# Fitting a minibinder to a blue-light-activated protein

The surface this binder covers is the side of a helix, where leucine, methionine and valine form a greasy ridge with acidic residues at either end. It belongs to a blue-light-activated protein from *Methylobacterium gregans*.

Target sequence: MNAHLPAPSPVVLVVEDESLVRMVAVDILEDEGFTILEAANADEAWAILEGRADIGVLFTDVNMPGMMDGLALATLVAERWPHIRLVITSGRRGFGNSEMPDNGQFVQKPYRQIDLMSAIAHAA

Starting minibinder, 73 residues: SRRRFRRRLIEEVERYLEEVERDDGEAAELVRGFKRALELLEQADEDDLHQVVAYVVRLRRAYKAELEARRRQ

Co-folded model of the target and the binder:
Amino acid sequence: MNAHLPAPSPVVLVVEDESLVRMVAVDILEDEGFTILEAANADEAWAILEGRADIGVLFTDVNMPGMMDGLALATLVAERWPHIRLVITSGRRGFGNSEMPDNGQFVQKPYRQIDLMSAIAHAA
Amino acid sequence: SRRRFRRRLIEEVERYLEEVERDDGEAAELVRGFKRALELLEQADEDDLHQVVAYVVRLRRAYKAELEARRRQ
């Protein structure tokens, strides 16, 4: 009955340069009912973000080649679109939430489906 | 279990294998690894597919490192 339009499933932008890893993330998220947009790097992700108003979650790997990595991308997104929930993943041990935007969630690789879904549910 | 997802994984790993095979056999261990990965993808339960992907990613990183090393010779 709440008229303030909670979206039933947000649109998730998945940013990952390794195609196989991206395919796994997309498979998990589609099975959970999300609508998925894909980007292979930060530049593609930024172009998608500027062209869409309905993206509610950014899911990005930290380690991406190029001028901007996933943490830098997430930081800029948090500044420009503070309503977008941020989920950041890394295989590096020792990476923690101290470098994250306030509303970001970190998922340590390797992650299971439950870990990914918990991070998305708790991102605020 | 989406048969489409498994099929797409197999296709991508086949492309990696073809790339390595064209590389004149100097990466024979990697060729065996990619072939093993294809066997696993065909037979694995859905829950095991993500582990096979992790293995393939390590193989692919090893191959890229080998190519980089050769360009410096």

At the outset, Phe5, Arg8 and Leu9 on the binder's first helix gather around target Met23, while Val53 and Val56 on its third helix meet target Leu20. Each step makes one or two swaps in the working design, the best so far, and is compared with it. All structures and binding effects are computed, not measured, and may be mistaken.

## The first helix and the polar rim

Is Arg2Ala with Arg60Phe a gain, a loss or a wash? A predicted loss. Binder Arg2 starts in a salt bridge with target Asp31, and binder Arg60 grazes target Glu18. Removing positive charge beside these acids may be the cost, but the variant cannot be placed reliably on the target. Both arginines stay.

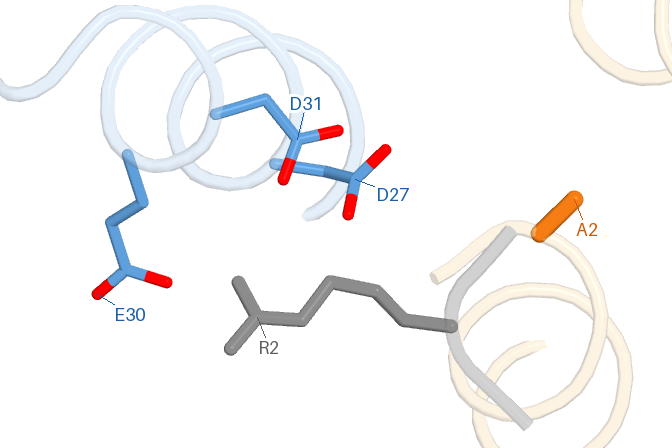
Arg2Ala near target Asp27, Glu30 and Asp31, with the old side chain gray, the new one orange and target residues blue. Dashes in these pictures mark polar contacts in a single prediction; only those that persist from model to model count as bonds in the text.

After Arg8Met and Glu12Tyr, how well does the binder bind? Less well, by prediction, so neither is kept. Binder Arg8 lies against target Met23, while binder Glu12 hydrogen-bonds to target Ser19 and touches Leu20. Tyrosine may fit poorly there, though the new contacts are too uncertain to read.

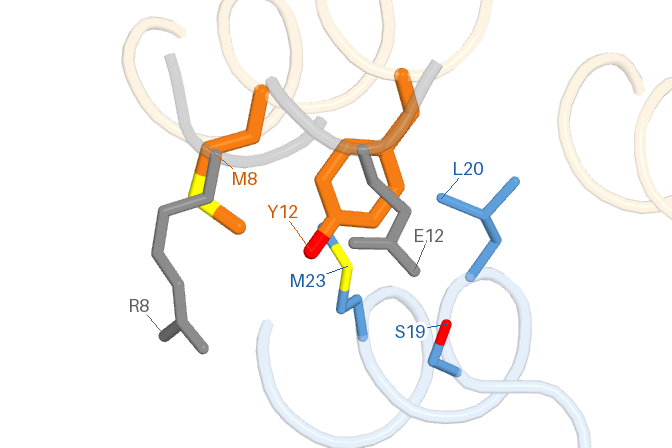
Glu12Tyr and Arg8Met beside target Ser19, Leu20 and Met23.

What does Phe5Tyr with Glu12Tyr do to binding? It is expected to weaken it, and the starting design stands. Binder Phe5 covers target Met23, Val24 and Asp27, where an added hydroxyl could be awkward to bury. However, no dependable bound arrangement emerges, and Glu12Tyr could equally be responsible.

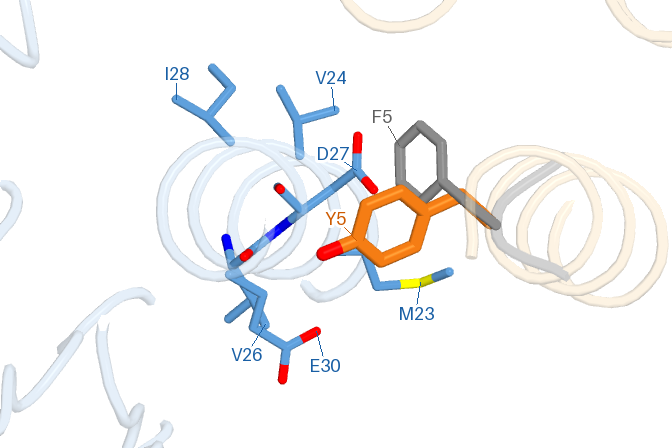
Phe5Tyr laid onto the earlier design's pose, near target Met23, Val24 and Asp27.

Now take Phe5Leu alone: gain, loss or wash? A predicted gain, and it enters the working design. Leucine reaches the same target residues, Met23, Val24 and Asp27. Elsewhere, binder Leu9 picks up target Leu20, binder Val53 trades target Val24 for Val21, and binder Val57 meets target Glu18, which loses its hydrogen bond to binder Tyr16. The smaller side chain may let both helices settle differently on the ridge.

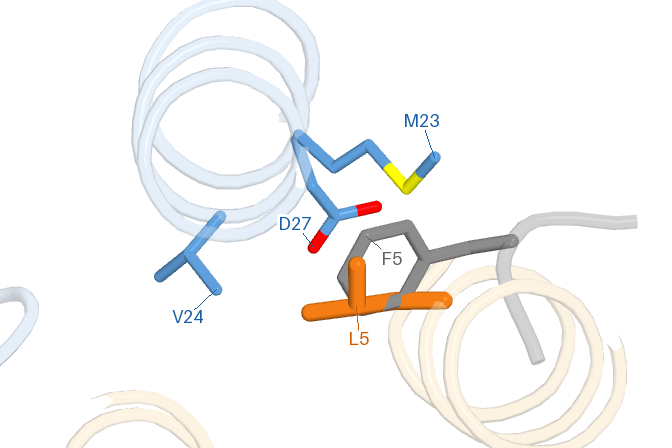
Phe5Leu against target Met23, Val24 and Asp27.

## Both flanks of the ridge

How well does the binder hold after Glu26Ala and His50Met? Probably better, according to the prediction, and both carry forward. Binder position 26 has no lasting target contact either way. In the working design, His50 rests on target Tyr111 and Arg112, whereas methionine reaches target Val21, Val24, Pro110 and Tyr111. A flexible, nonpolar chain spanning ridge and loop is a plausible explanation, though it is not tested alone.

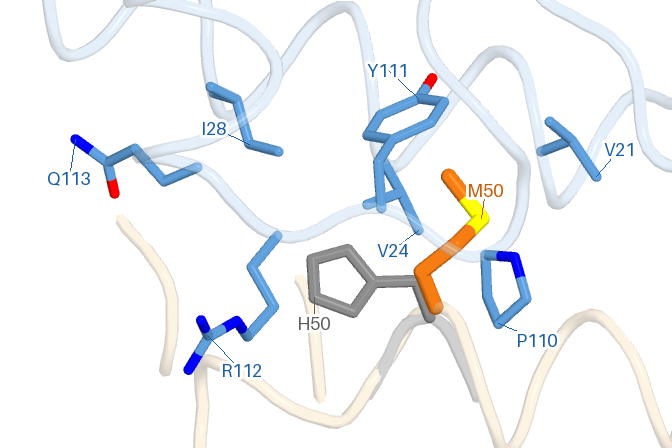
His50Met among target Val21, Val24, Pro110, Tyr111 and Arg112.

What follows from Ser1Pro with Leu5Ala? Modelled binding weakens, and the pair is dropped. Binder Ser1 makes a backbone hydrogen bond to target Asp27 that proline does not keep. Binder Ala5 still touches that aspartate but falls short of target Met23 and Val24. Either loss could matter.

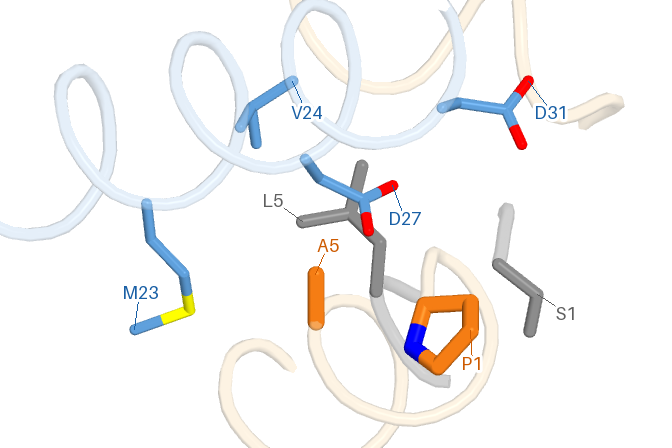
Leu5Ala and Ser1Pro with target Met23, Val24, Asp27 and Asp31.

Do Asp24Pro and Leu49Phe help, hurt or make no difference? They are predicted to help, and both are adopted. Binder position 24, in a loop, has no steady hold on the target before or after. Binder Phe49 just brushes target Val24, which leucine does not steadily reach, and binder Asp48 gains a salt bridge to target Arg112. Proline might stiffen the loop, but the contacts do not say which swap matters.

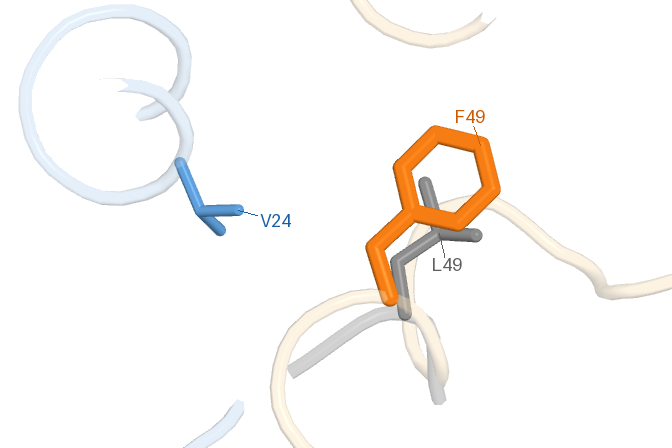
Leu49Phe beside target Val24.

## Along the third helix

With Glu12Gln and Val53Ser in place, how good is binding? Far poorer, in the prediction, so both are discarded. Binder Gln12 keeps the glutamate's contacts with target Leu20 and Met23. Binder Val53 sits against target Leu20 and Val21, but serine retains only Leu20. A small polar group probably suits this greasy spot badly.

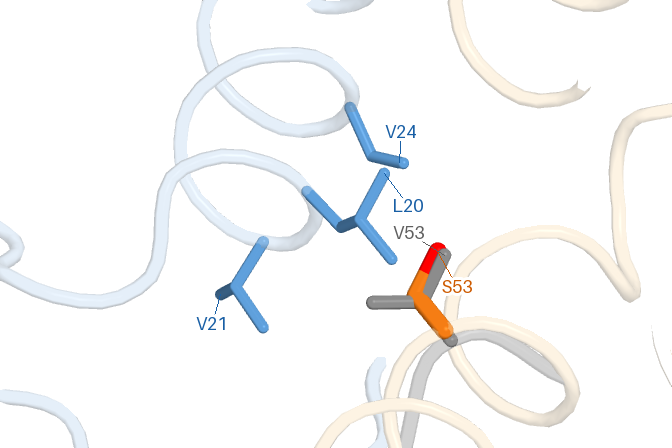
Val53Ser facing target Leu20, Val21 and Val24.

What consequence do Ser1Ala and Val56Ile have? Next to none for computed binding, so the working design stays. Binder position 1 skims target Asp27, and as alanine also Asp31. Binder Ile56 leans on target Leu20 just as valine does, and its extra carbon finds no new partner.

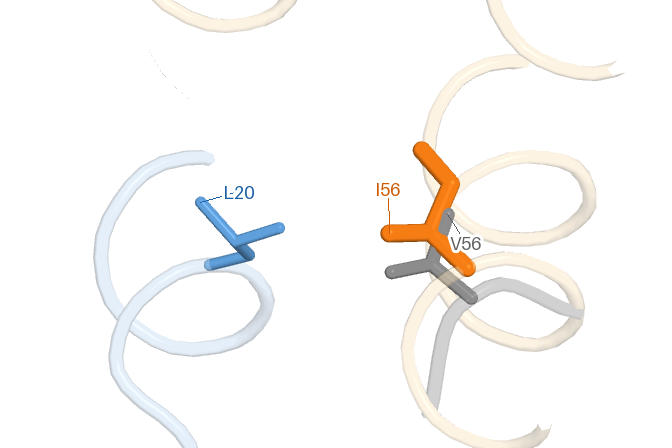
Val56Ile next to target Leu20.

Gain, loss or wash for Asp48His with Phe49Ile? A predicted loss, and neither is retained. Binder Ile49 makes fuller contact with target Val24 than phenylalanine does, but binder His48 gives up the salt bridge to target Arg112. The charge pair may be worth more than the added packing.

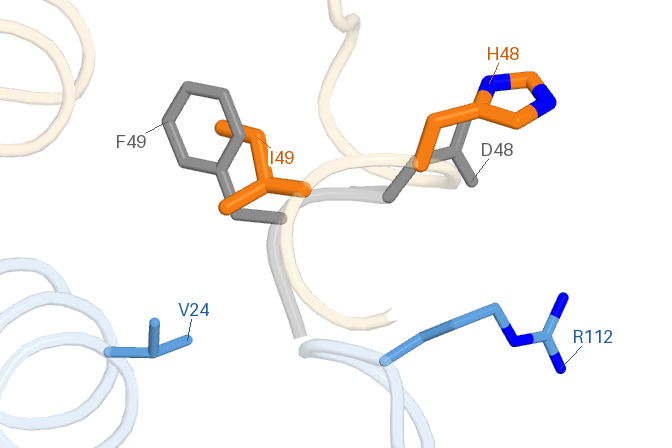
Phe49Ile and Asp48His with target Val24 and Arg112.

How does the binder fare after Glu12Leu and Val53Ser? It is expected to bind far less well, and the pair is set aside. Binder Leu12 keeps target Leu20 but loses Met23, binder Ser53 again loses target Val21, and binder Tyr16 comes off target Leu20. Two large setbacks now share Val53Ser, which casts suspicion on it, although both also remove binder Glu12.

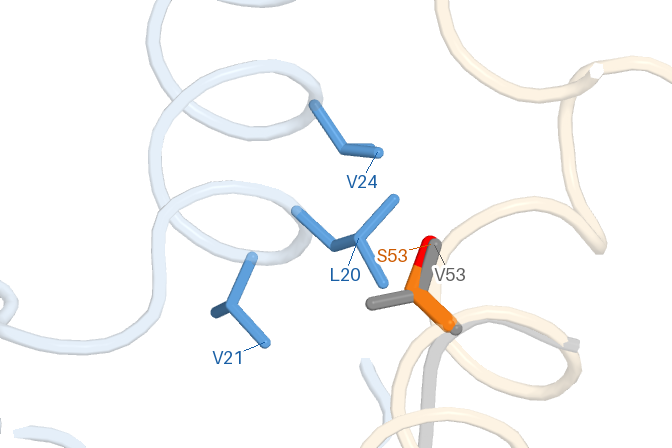
Val53Ser shown with target Leu20, Val21 and Val24.

What does Arg60Lys change? Predicted binding is about the same, so arginine stays. Binder Arg60 has no steady partner here, and lysine forms a salt bridge to target Glu18. Meanwhile, binder Arg61 loses its bridge to that acid and binder Leu9 leaves target Leu20. One bridge seems simply to replace another.

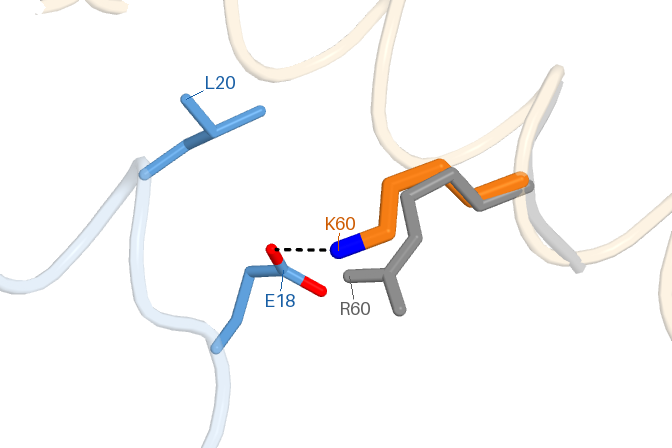
Arg60Lys near target Glu18 and Leu20.

And Ala62Arg: gain, loss or wash? A wash, as computed, and it is not taken up. Neither side chain at binder position 62 engages the target steadily, so the new charge apparently has nothing to pair with.

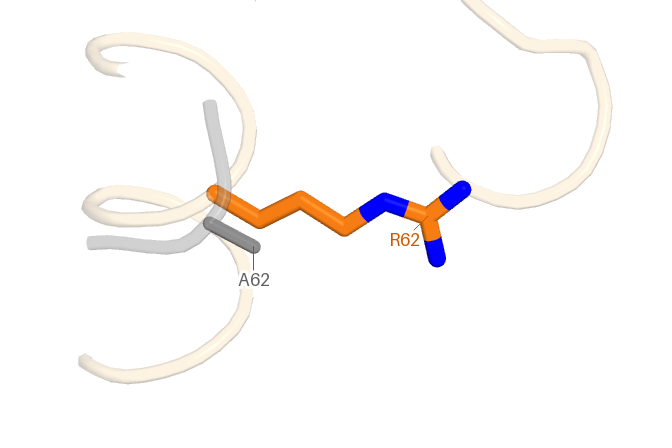
Ala62Arg, with no target residue close enough to draw.

## The target's loops and the ends of the ridge

After Glu18Ala and Ala54Leu in the binder, how well does it bind? Better, the prediction says, and both join the working design. Binder position 18 has no steady target contact in either form. Nor does binder Ala54, but leucine reaches target Lys109 and Pro110, and binder Asp47 comes against target Arg112. Wider coverage of this loop likely helps, though the swaps are not separated.

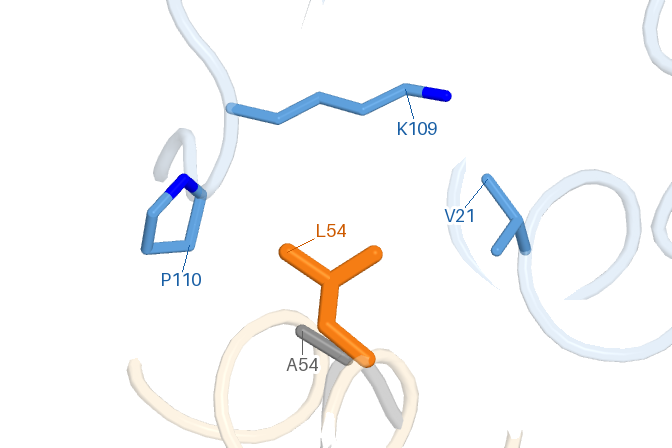
Ala54Leu with target Val21, Lys109 and Pro110.

What effect do Leu5Tyr and Arg8Tyr have? Predicted binding becomes much weaker, and both are rejected. Binder Tyr8 touches target Met23 as arginine does. Binder Tyr5 keeps target Asp27 but loses Met23 and Val24. A large ring with a polar tip may not fit where leucine does, although position 8 may share the blame.

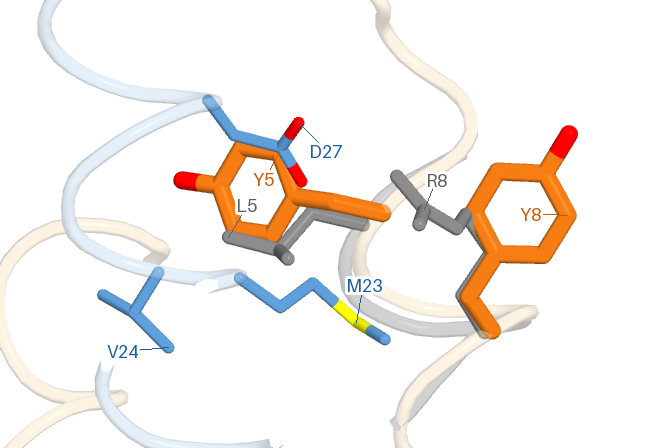
Leu5Tyr and Arg8Tyr beside target Met23, Val24 and Asp27.

Does Val57Arg with Arg61Lys come out ahead, behind or level? Behind in predicted binding, so the working design is unchanged. Binder Arg57 keeps valine's contact with target Glu18 but brings positive charge near target Lys109, and binder Lys61 loses the arginine's bridge to that glutamate. Binder Arg2 gains a salt bridge to target Asp27 and a hydrogen bond to target Gln113, apparently too little to compensate.

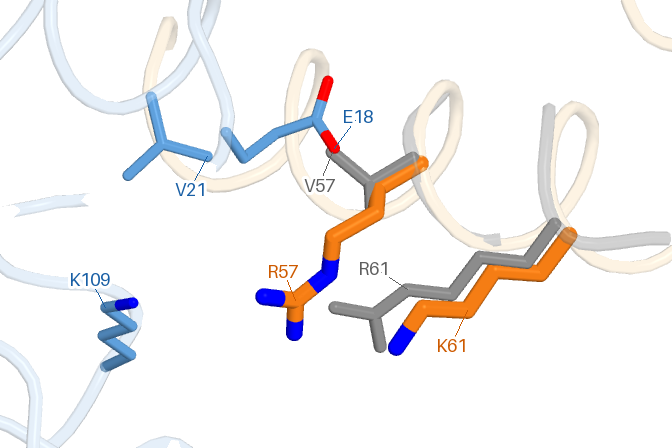
Val57Arg and Arg61Lys near target Glu18, Val21 and Lys109.

## The whole interface

The best design carries Phe5Leu, Glu18Ala, Asp24Pro, Glu26Ala, Leu49Phe, His50Met and Ala54Leu. It is predicted to bind far better than the start, with a confidently modelled interface.

Final sequence: SRRRLRRRLIEEVERYLAEVERDPGAAAELVRGFKRALELLEQADEDDFMQVVLYVVRLRRAYKAELEARRRQ

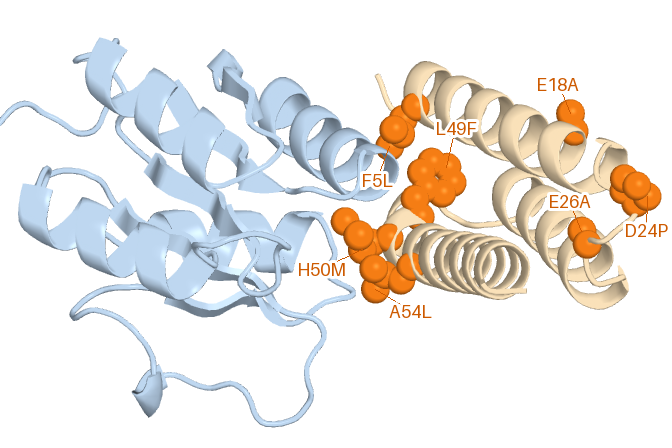
The final complex, with the target pale blue, the binder pale orange and side chains that differ from the start as orange spheres.

So what does this target want? The predictions favor medium-sized nonpolar side chains over its ridge of Leu20, Val21, Met23 and Val24, supplied by binder Leu5, Leu9, Val53 and Val56. Leucine at position 5 has the most direct support, since it improves the design on its own. Designs that extend this cover toward target Pro110, through binder Met50 and Leu54, also do better, although each of those swaps arrives with a companion.

At the rim, the predictions favor complementary charges, with binder Asp48 facing target Arg112 and binder Arg61 facing target Glu18. On the evidence of paired swaps, they disfavor alanine or tyrosine at binder position 5, serine at 53, replacing binder Glu12, breaking either salt bridge, and placing positive charge beside target Lys109.